# Redesigning a nanobody against a putative quinol monooxygenase

The target was a putative quinol monooxygenase from *Yersinia vastinensis*.

Target sequence: MNFLTSMAATTLFSLSLMSAANAEPLLRIFELGIQDNQQQAFNVAGQENLTASISTEPGVLAMYAVTVKGHPEQWRFVEIYADDAAYELHRQTPHFQHYIHSTADMLQDKKLTVLANRTLVNKGGLYFNILD

Starting nanobody, numbered sequentially rather than by an antibody scheme: QVKLEESGGGLVQAGGSLRLSCAASGSTSSLSYMGWFRQAPGKEREFVADISFSPDKAYYADSVKGRFTIYRDNYKNTVYLQMNSLKPEDTAVYYCNAVASKLGADYWGQGTQVTVSS

Co-folded model of the target and the binder:
């Protein structure tokens, strides 16, 4: 006589499972060695990609590009994404694809370090570029 | 604002050729590069090729290198994709894309269907 309660319980279980989505941030560190005669071209390409990424992709939370002091050919990129899905969307963008294909011949080496989160905090609002 | 108009899609047999065109109009002086993406049914949109401006330099996905050529006309408002040695796996909707990198703004065409039959 009263079958409505079992159907409602099934619906609630489904919603509960969906609410447990993985929202853990993804931090990537890339180490790139750049050919000596390509430093300026690479700097421009990297700056264009990082700027477009942070301004157009809500799933890109932070991007930093630096070089090792005294070694301008040794680049370090720190990138933080909202989750794995945000990273996959980032890889499909026109600005990422242009960056990857336009810089492919500039690389001497590349290393990605797989990382596990411990504590990720920031104050926000950082924007710094070296002009010229 | 920039408007993009694609043309040149169609049906062609495997081994055949097509040339796609993308004409840009509007505020085109801000554009940094233009290119092509494609999307097959049930697949994610994927990069095909693009060409940066000043100077013109072409870049390609590995799957199309040696078969496709992207180039810009002498008047700089139209980009072409010459597609040779077409394969059934090249079947997709091809989208023109143009990027104004200063603001990270991008523009998309409506797409043109390319169908490669065996």

Every structure and binding outcome described here was computed, and none was measured.

## Design 1: Y33L

With Y33L, predicted binding weakened sharply. In the starting nanobody, Tyr33 of CDR1 lay against the target's His98, and with leucine there the complex could no longer be modelled reliably. Leucine is hydrophobic but lacks the flat aromatic face that suits a histidine ring, which may explain the loss. The starting sequence remained the current lead.

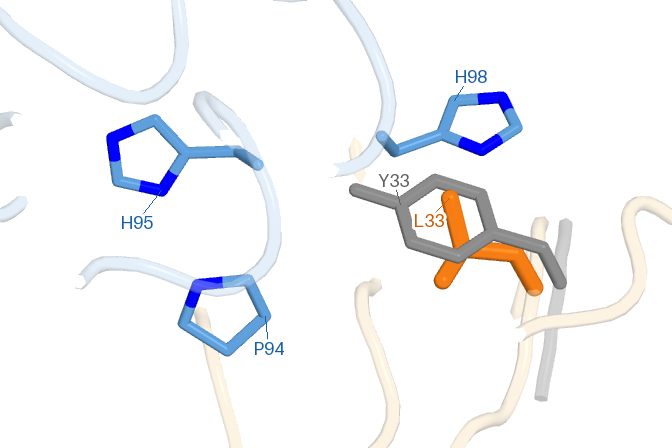
Y33L beside target Pro94, His95 and His98, with the old side chain in gray, the new one in orange and target residues in blue. Dashes in these pictures mark polar contacts in a single prediction; the text counts only contacts that most of the models share.

## Design 2: V99F and L103K

Comparing V99F plus L103K with the current lead, the predicted advantage went to the lead. Both positions are in CDR3. Val99 had only grazed the target's Pro94, whereas Phe99 reached its Glu48, Ala52 and His95. Leu103 had no consistent partner, and Lys103 just brushed target Ser55.

Elsewhere in the loop, the Gly104 backbone gained a hydrogen bond to that serine, while Asp106 settled against target Pro94 and hydrogen-bonded to His95. These added contacts did not explain the decline, and the pair was dropped.

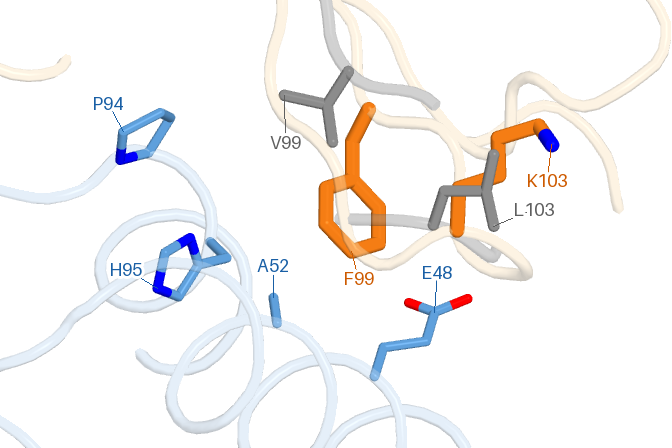
V99F and L103K, with target Glu48, Ala52, Pro94 and His95.

## Design 3: S101R

In terms of predicted binding, S101R was a long step backward from the current lead. Ser101 of CDR3 had rested against the target's Glu48. An arginine might have paired with that carboxylate, but no dependable binding arrangement emerged. Perhaps a spot that fitted serine had no room for so long a side chain, whatever its charge.

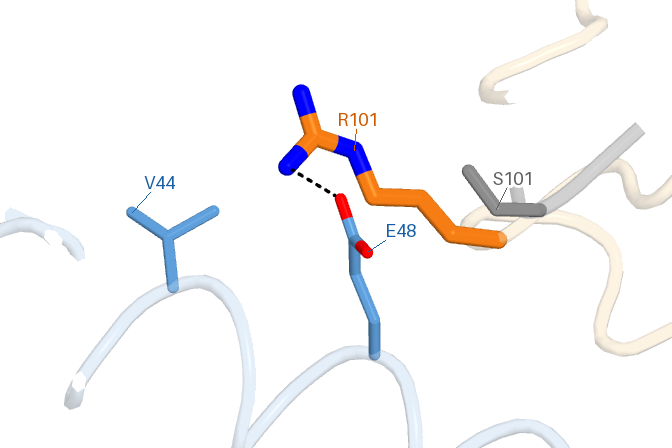
S101R near target Val44 and Glu48.

## Design 4: Y33K and S52A

The prediction for Y33K with S52A was severely impaired binding. Both original residues faced the target's His98, Tyr33 closely and Ser52 of CDR2 only marginally, and the variant could not be placed on the target with confidence. Losing the aromatic ring was a plausible cause, given Y33L, though the effect of the alanine could not be separated out.

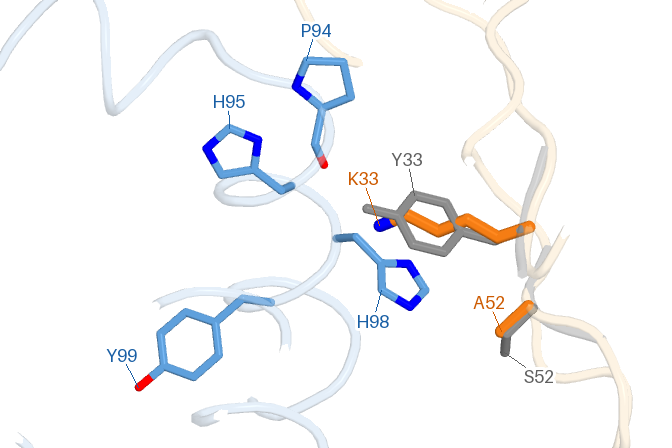
Y33K and S52A laid onto the earlier design's pose, with target Pro94, His95, His98 and Tyr99.

## Design 5: Y33T and D106P

Y33T with D106P was expected to weaken binding greatly. Tyr33 had contacted the target's His98, and Asp106 had lightly touched its Pro94. With both replaced, the position of the nanobody became uncertain. Threonine offers little surface to a histidine ring, and proline restricts the backbone of CDR3, so either could have contributed.

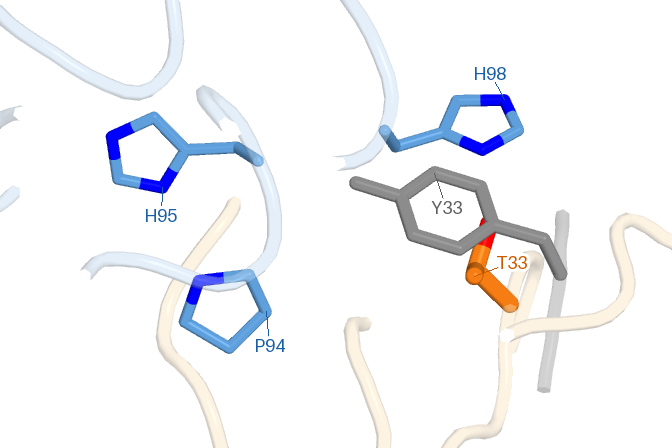
Y33T, with target Pro94, His95 and His98.

## Design 6: Y33H and L103K

With Y33H and L103K, modelled binding weakened. His33 kept the tyrosine's contact with target His98, and position 103 had no stable partner as either leucine or lysine. The nanobody's Val99 moved closer to target Pro94, and its Asp106 gained a hydrogen bond to His95.

The surviving contact suggested that an aromatic ring at position 33 helps to seat the nanobody. The smaller, more polar imidazole may have been an imperfect stand-in, but Lys103 could also have carried the cost. Neither substitution was kept.

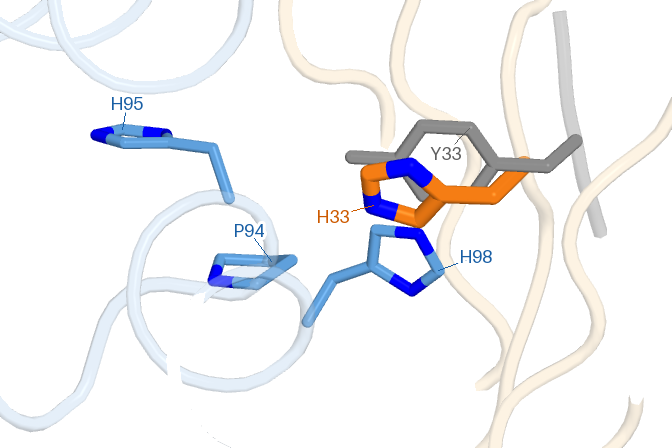
Y33H, with target Pro94, His95 and His98.

## Design 7: Y59K

Between Y59K and the current lead, the prediction favored the lead by a wide margin. Tyr59 of CDR2 had spanned His98, His101 and Ser102 along a target helix, and the lysine variant gave no trustworthy complex. A narrow, flexible chain probably could not cover that surface as a broad ring did.

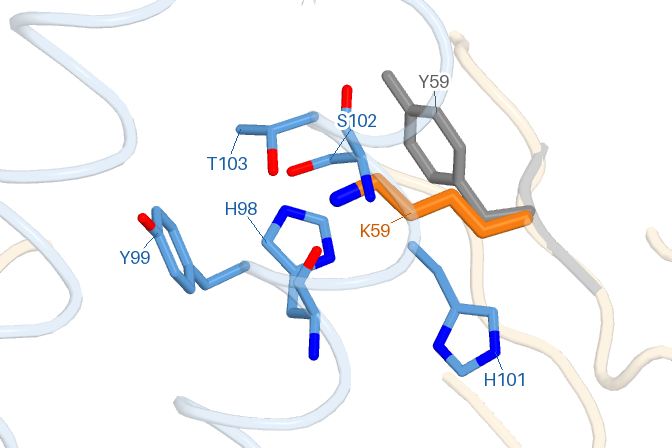
Y59K laid onto the earlier design's pose, with target His98, His101, Ser102 and their neighbors.

## Design 8: Y59T

For computed binding, Y59T was a major setback relative to the current lead. The tyrosine's contacts with target His98, His101 and Ser102 again gave way to an uncertain model. Threonine retains a hydroxyl and adds no charge, so the ring and its reach seemed to be what mattered.

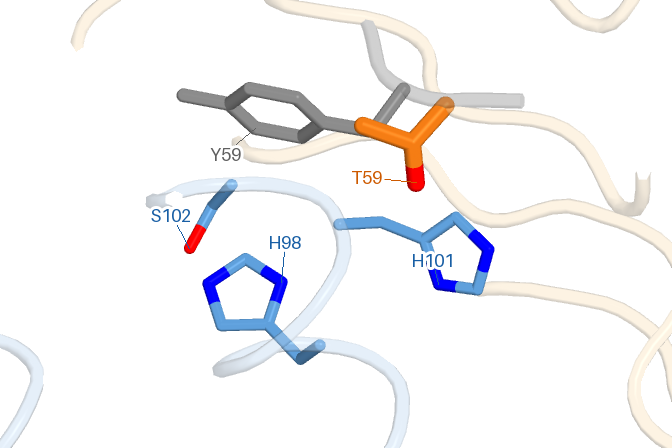
Y59T, with target His98, His101 and Ser102.

## Design 9: D106S

The prediction for D106S was improved binding. Asp106 in CDR3 had only skimmed the target's Pro94, and Ser106 did the same, so the contacts offered no explanation. Removing a carboxylate from beside a nonpolar proline ring may have lowered the cost of shedding water, or the loop may simply have preferred serine. This design became the current lead.

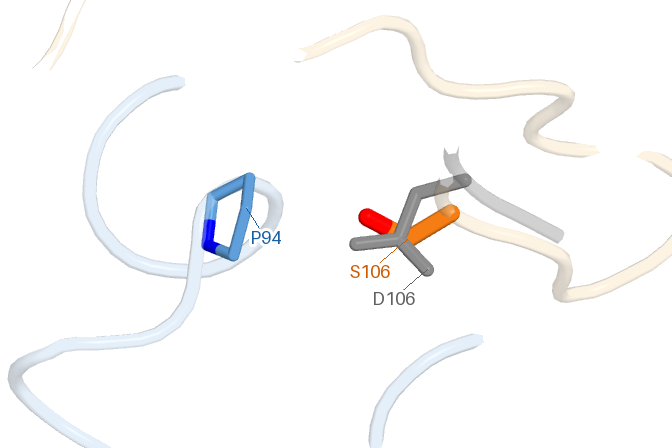
D106S beside target Pro94.

## Design 10: Y33H and S52D

Y33H with S52D, added to the Ser106 lead, was expected to weaken binding substantially. His33 again held the contact with target His98. Asp52 engaged that histidine more closely than serine had, and formed a hydrogen bond to it.

The interface therefore looked richer than the outcome implied. The nanobody's Asp50 already bonded to the same histidine in the starting complex, and a second carboxylate nearby may have been unfavorable, but Y33H could equally have been responsible. Both were set aside.

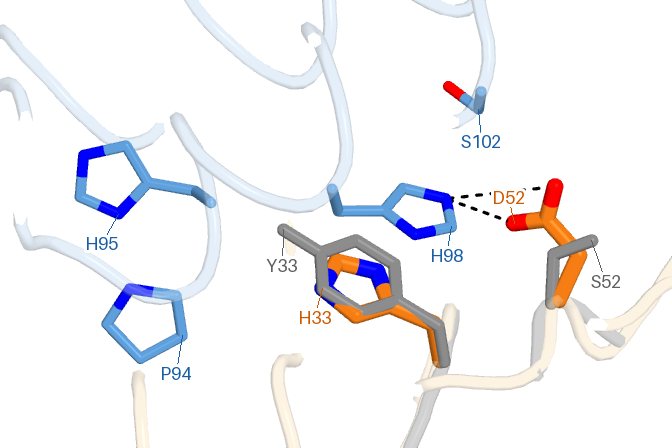
Y33H and S52D, with the old binder laid onto the new pose, beside target Pro94, His95, His98 and Ser102.

## Design 11: Y33S and G104L

With Y33S and G104L, predicted binding fell steeply. Tyr33 had lain against target His98, while Gly104 in CDR3 had made glancing contact with target Ser55 and Thr56. The variant had no well-defined placement. That matched the other nonaromatic replacements of Tyr33, so it said little about leucine at position 104.

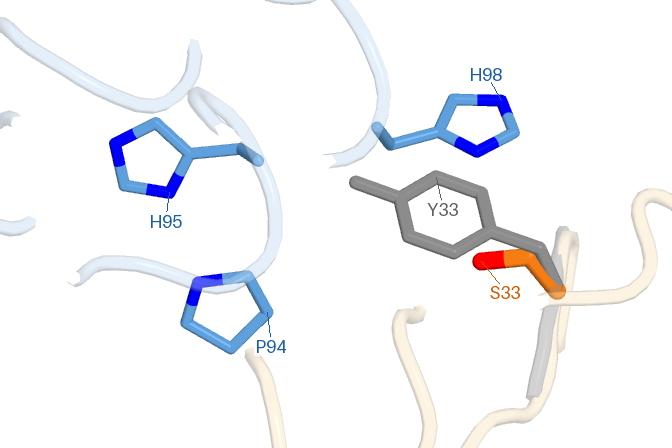
Y33S laid onto the earlier design's pose, with target Pro94, His95 and His98.

## Design 12: G104W

Set against the current lead, G104W had the predicted advantage. Where glycine had merely skirted the target's Ser55 and Thr56, tryptophan lay across Glu48, Thr51 and Ala52 of the same helix. Alanine's small side chain, the threonine methyl and the aliphatic part of glutamate can together make a shallow bed for an indole, and covering it probably supplied the gain.

The improvement came even though the framework's Glu44 lost its hydrogen bond to target Gln92. The current lead now carried D106S and G104W.

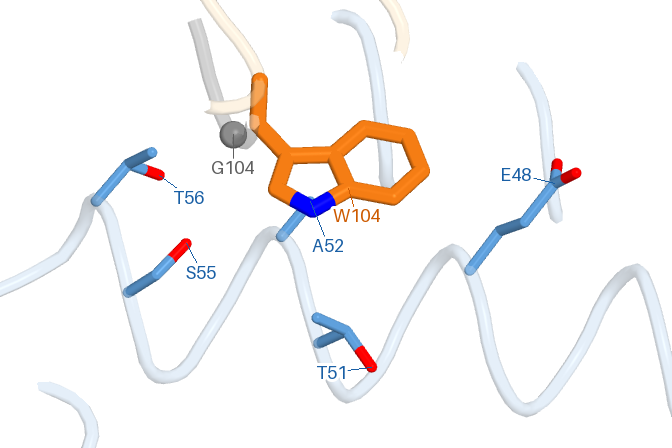
G104W, with target Glu48, Thr51, Ala52, Ser55 and Thr56.

## Design 13: V99F

In terms of predicted binding, V99F alone was a step back from the current lead. Phe99 exchanged valine's faint contact with target Pro94 for contacts with Glu48 and Ala52, and the bond from the nanobody's Glu44 to target Gln92 returned.

The phenylalanine may have competed with Trp104 for the same patch. However, Design 2 had also declined with Phe99 and no tryptophan, so the bulk itself may have disturbed CDR3. Valine stayed.

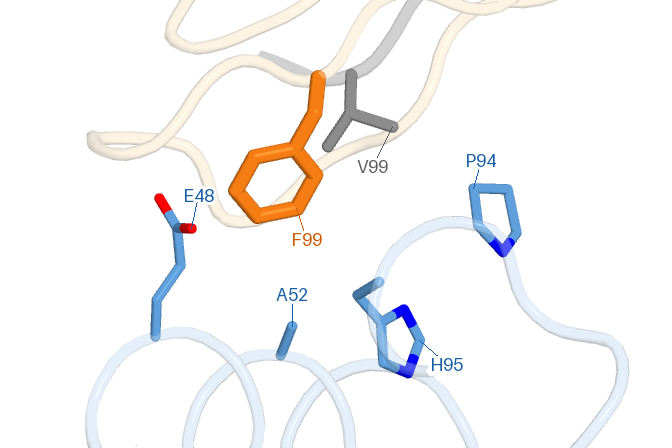
V99F, with target Glu48, Ala52, Pro94 and His95.

## Design 14: D50S

The prediction for D50S was heavily impaired binding. Asp50 in CDR2 had sat against the target's His98 and hydrogen-bonded to it, and with serine the complex could not be modelled convincingly. A carboxylate is a good partner for an imidazole NH, and the shorter, neutral serine presumably could not replace it.

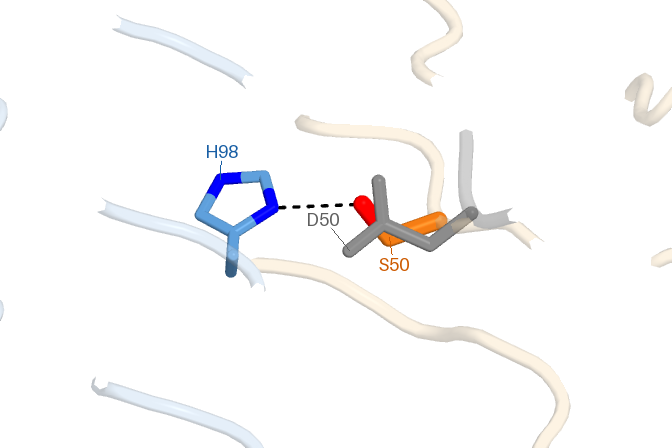
D50S beside target His98.

## Design 15: Y59R and S106Q

Y59R with S106Q was expected to weaken binding considerably. The pair removed the ring covering target His98, His101 and Ser102 and lengthened the side chain at the edge of Pro94, leaving no reliable arrangement. The earlier single substitutions of Tyr59 made it the likelier cause, although glutamine was never tested alone. The current lead stood.

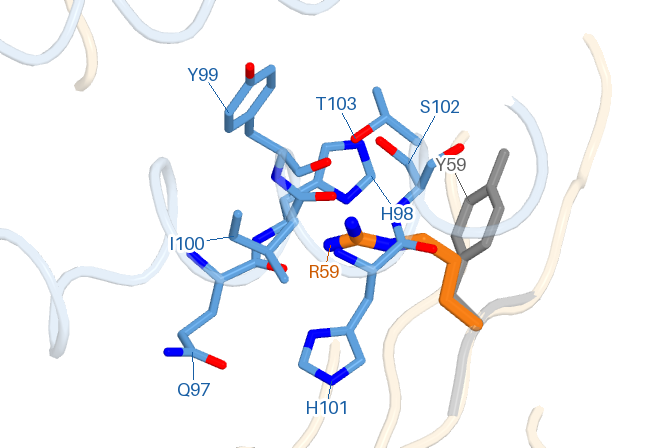
Y59R laid onto the earlier design's pose, with the target stretch from Gln97 to Thr103.

## Design 16: S52R and D56E

With S52R and D56E, both in CDR2, predicted binding improved. Ser52 had been at the fringe of target His98. Arg52 lay against that histidine, hydrogen-bonded to it and formed a salt bridge with target Glu48, linking the two helical patches. Position 56 made no lasting contact as either aspartate or glutamate, and the nanobody's Glu44 regained its bond to target Gln92.

The contacts pointed to arginine, whose length and positive charge suited the span to Glu48, but no variant isolated it. Both substitutions were kept.

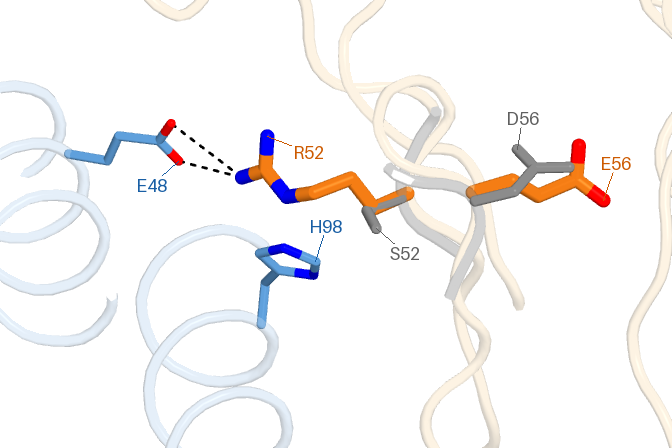
S52R and D56E, with target Glu48 and His98.

## The final design

Design 16 was the best overall, carrying S52R, D56E, G104W and D106S. Its predicted binding was far better than that of the starting nanobody, and its interface was modelled with confidence.

Final sequence: QVKLEESGGGLVQAGGSLRLSCAASGSTSSLSYMGWFRQAPGKEREFVADIRFSPEKAYYADSVKGRFTIYRDNYKNTVYLQMNSLKPEDTAVYYCNAVASKLWASYWGQGTQVTVSS

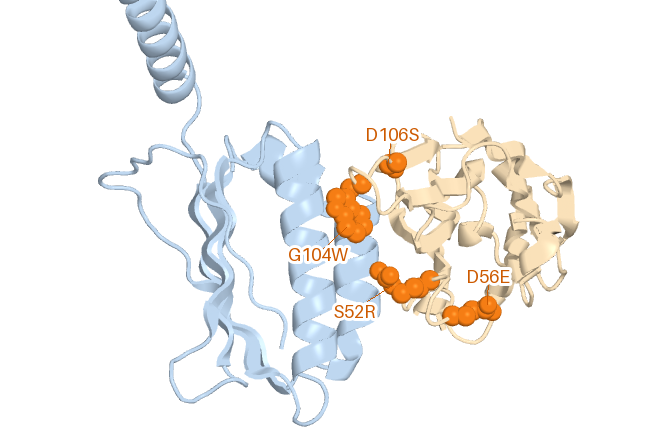
The whole final complex, with the target in pale blue, the nanobody in pale orange and the side chains that differ from the start as orange spheres.

## What this target wants from a binder

The predictions favored enclosing the target's His98 with tyrosines at nanobody positions 33 and 59 and a hydrogen-bonding aspartate at 50. They also favored a large aromatic at 104, over target Glu48, Thr51 and Ala52, and a small, neutral serine at 106. Arginine at 52, introduced alongside Glu56, appeared well suited to bridging target His98 and Glu48.

The rest of the modelled interface came from nanobody residues that were never varied. Phe37, Asn97 and Trp108 met target Pro94, Phe37 and Phe47 met Gln97, and Phe47 also reached His101, while Glu44 bonded to Gln92 in some models.

The predictions argued against replacing either tyrosine or Asp50, and against phenylalanine at 99 or arginine at 101. Extra contacts alone were a poor guide, since several designs gained them and still lost predicted binding.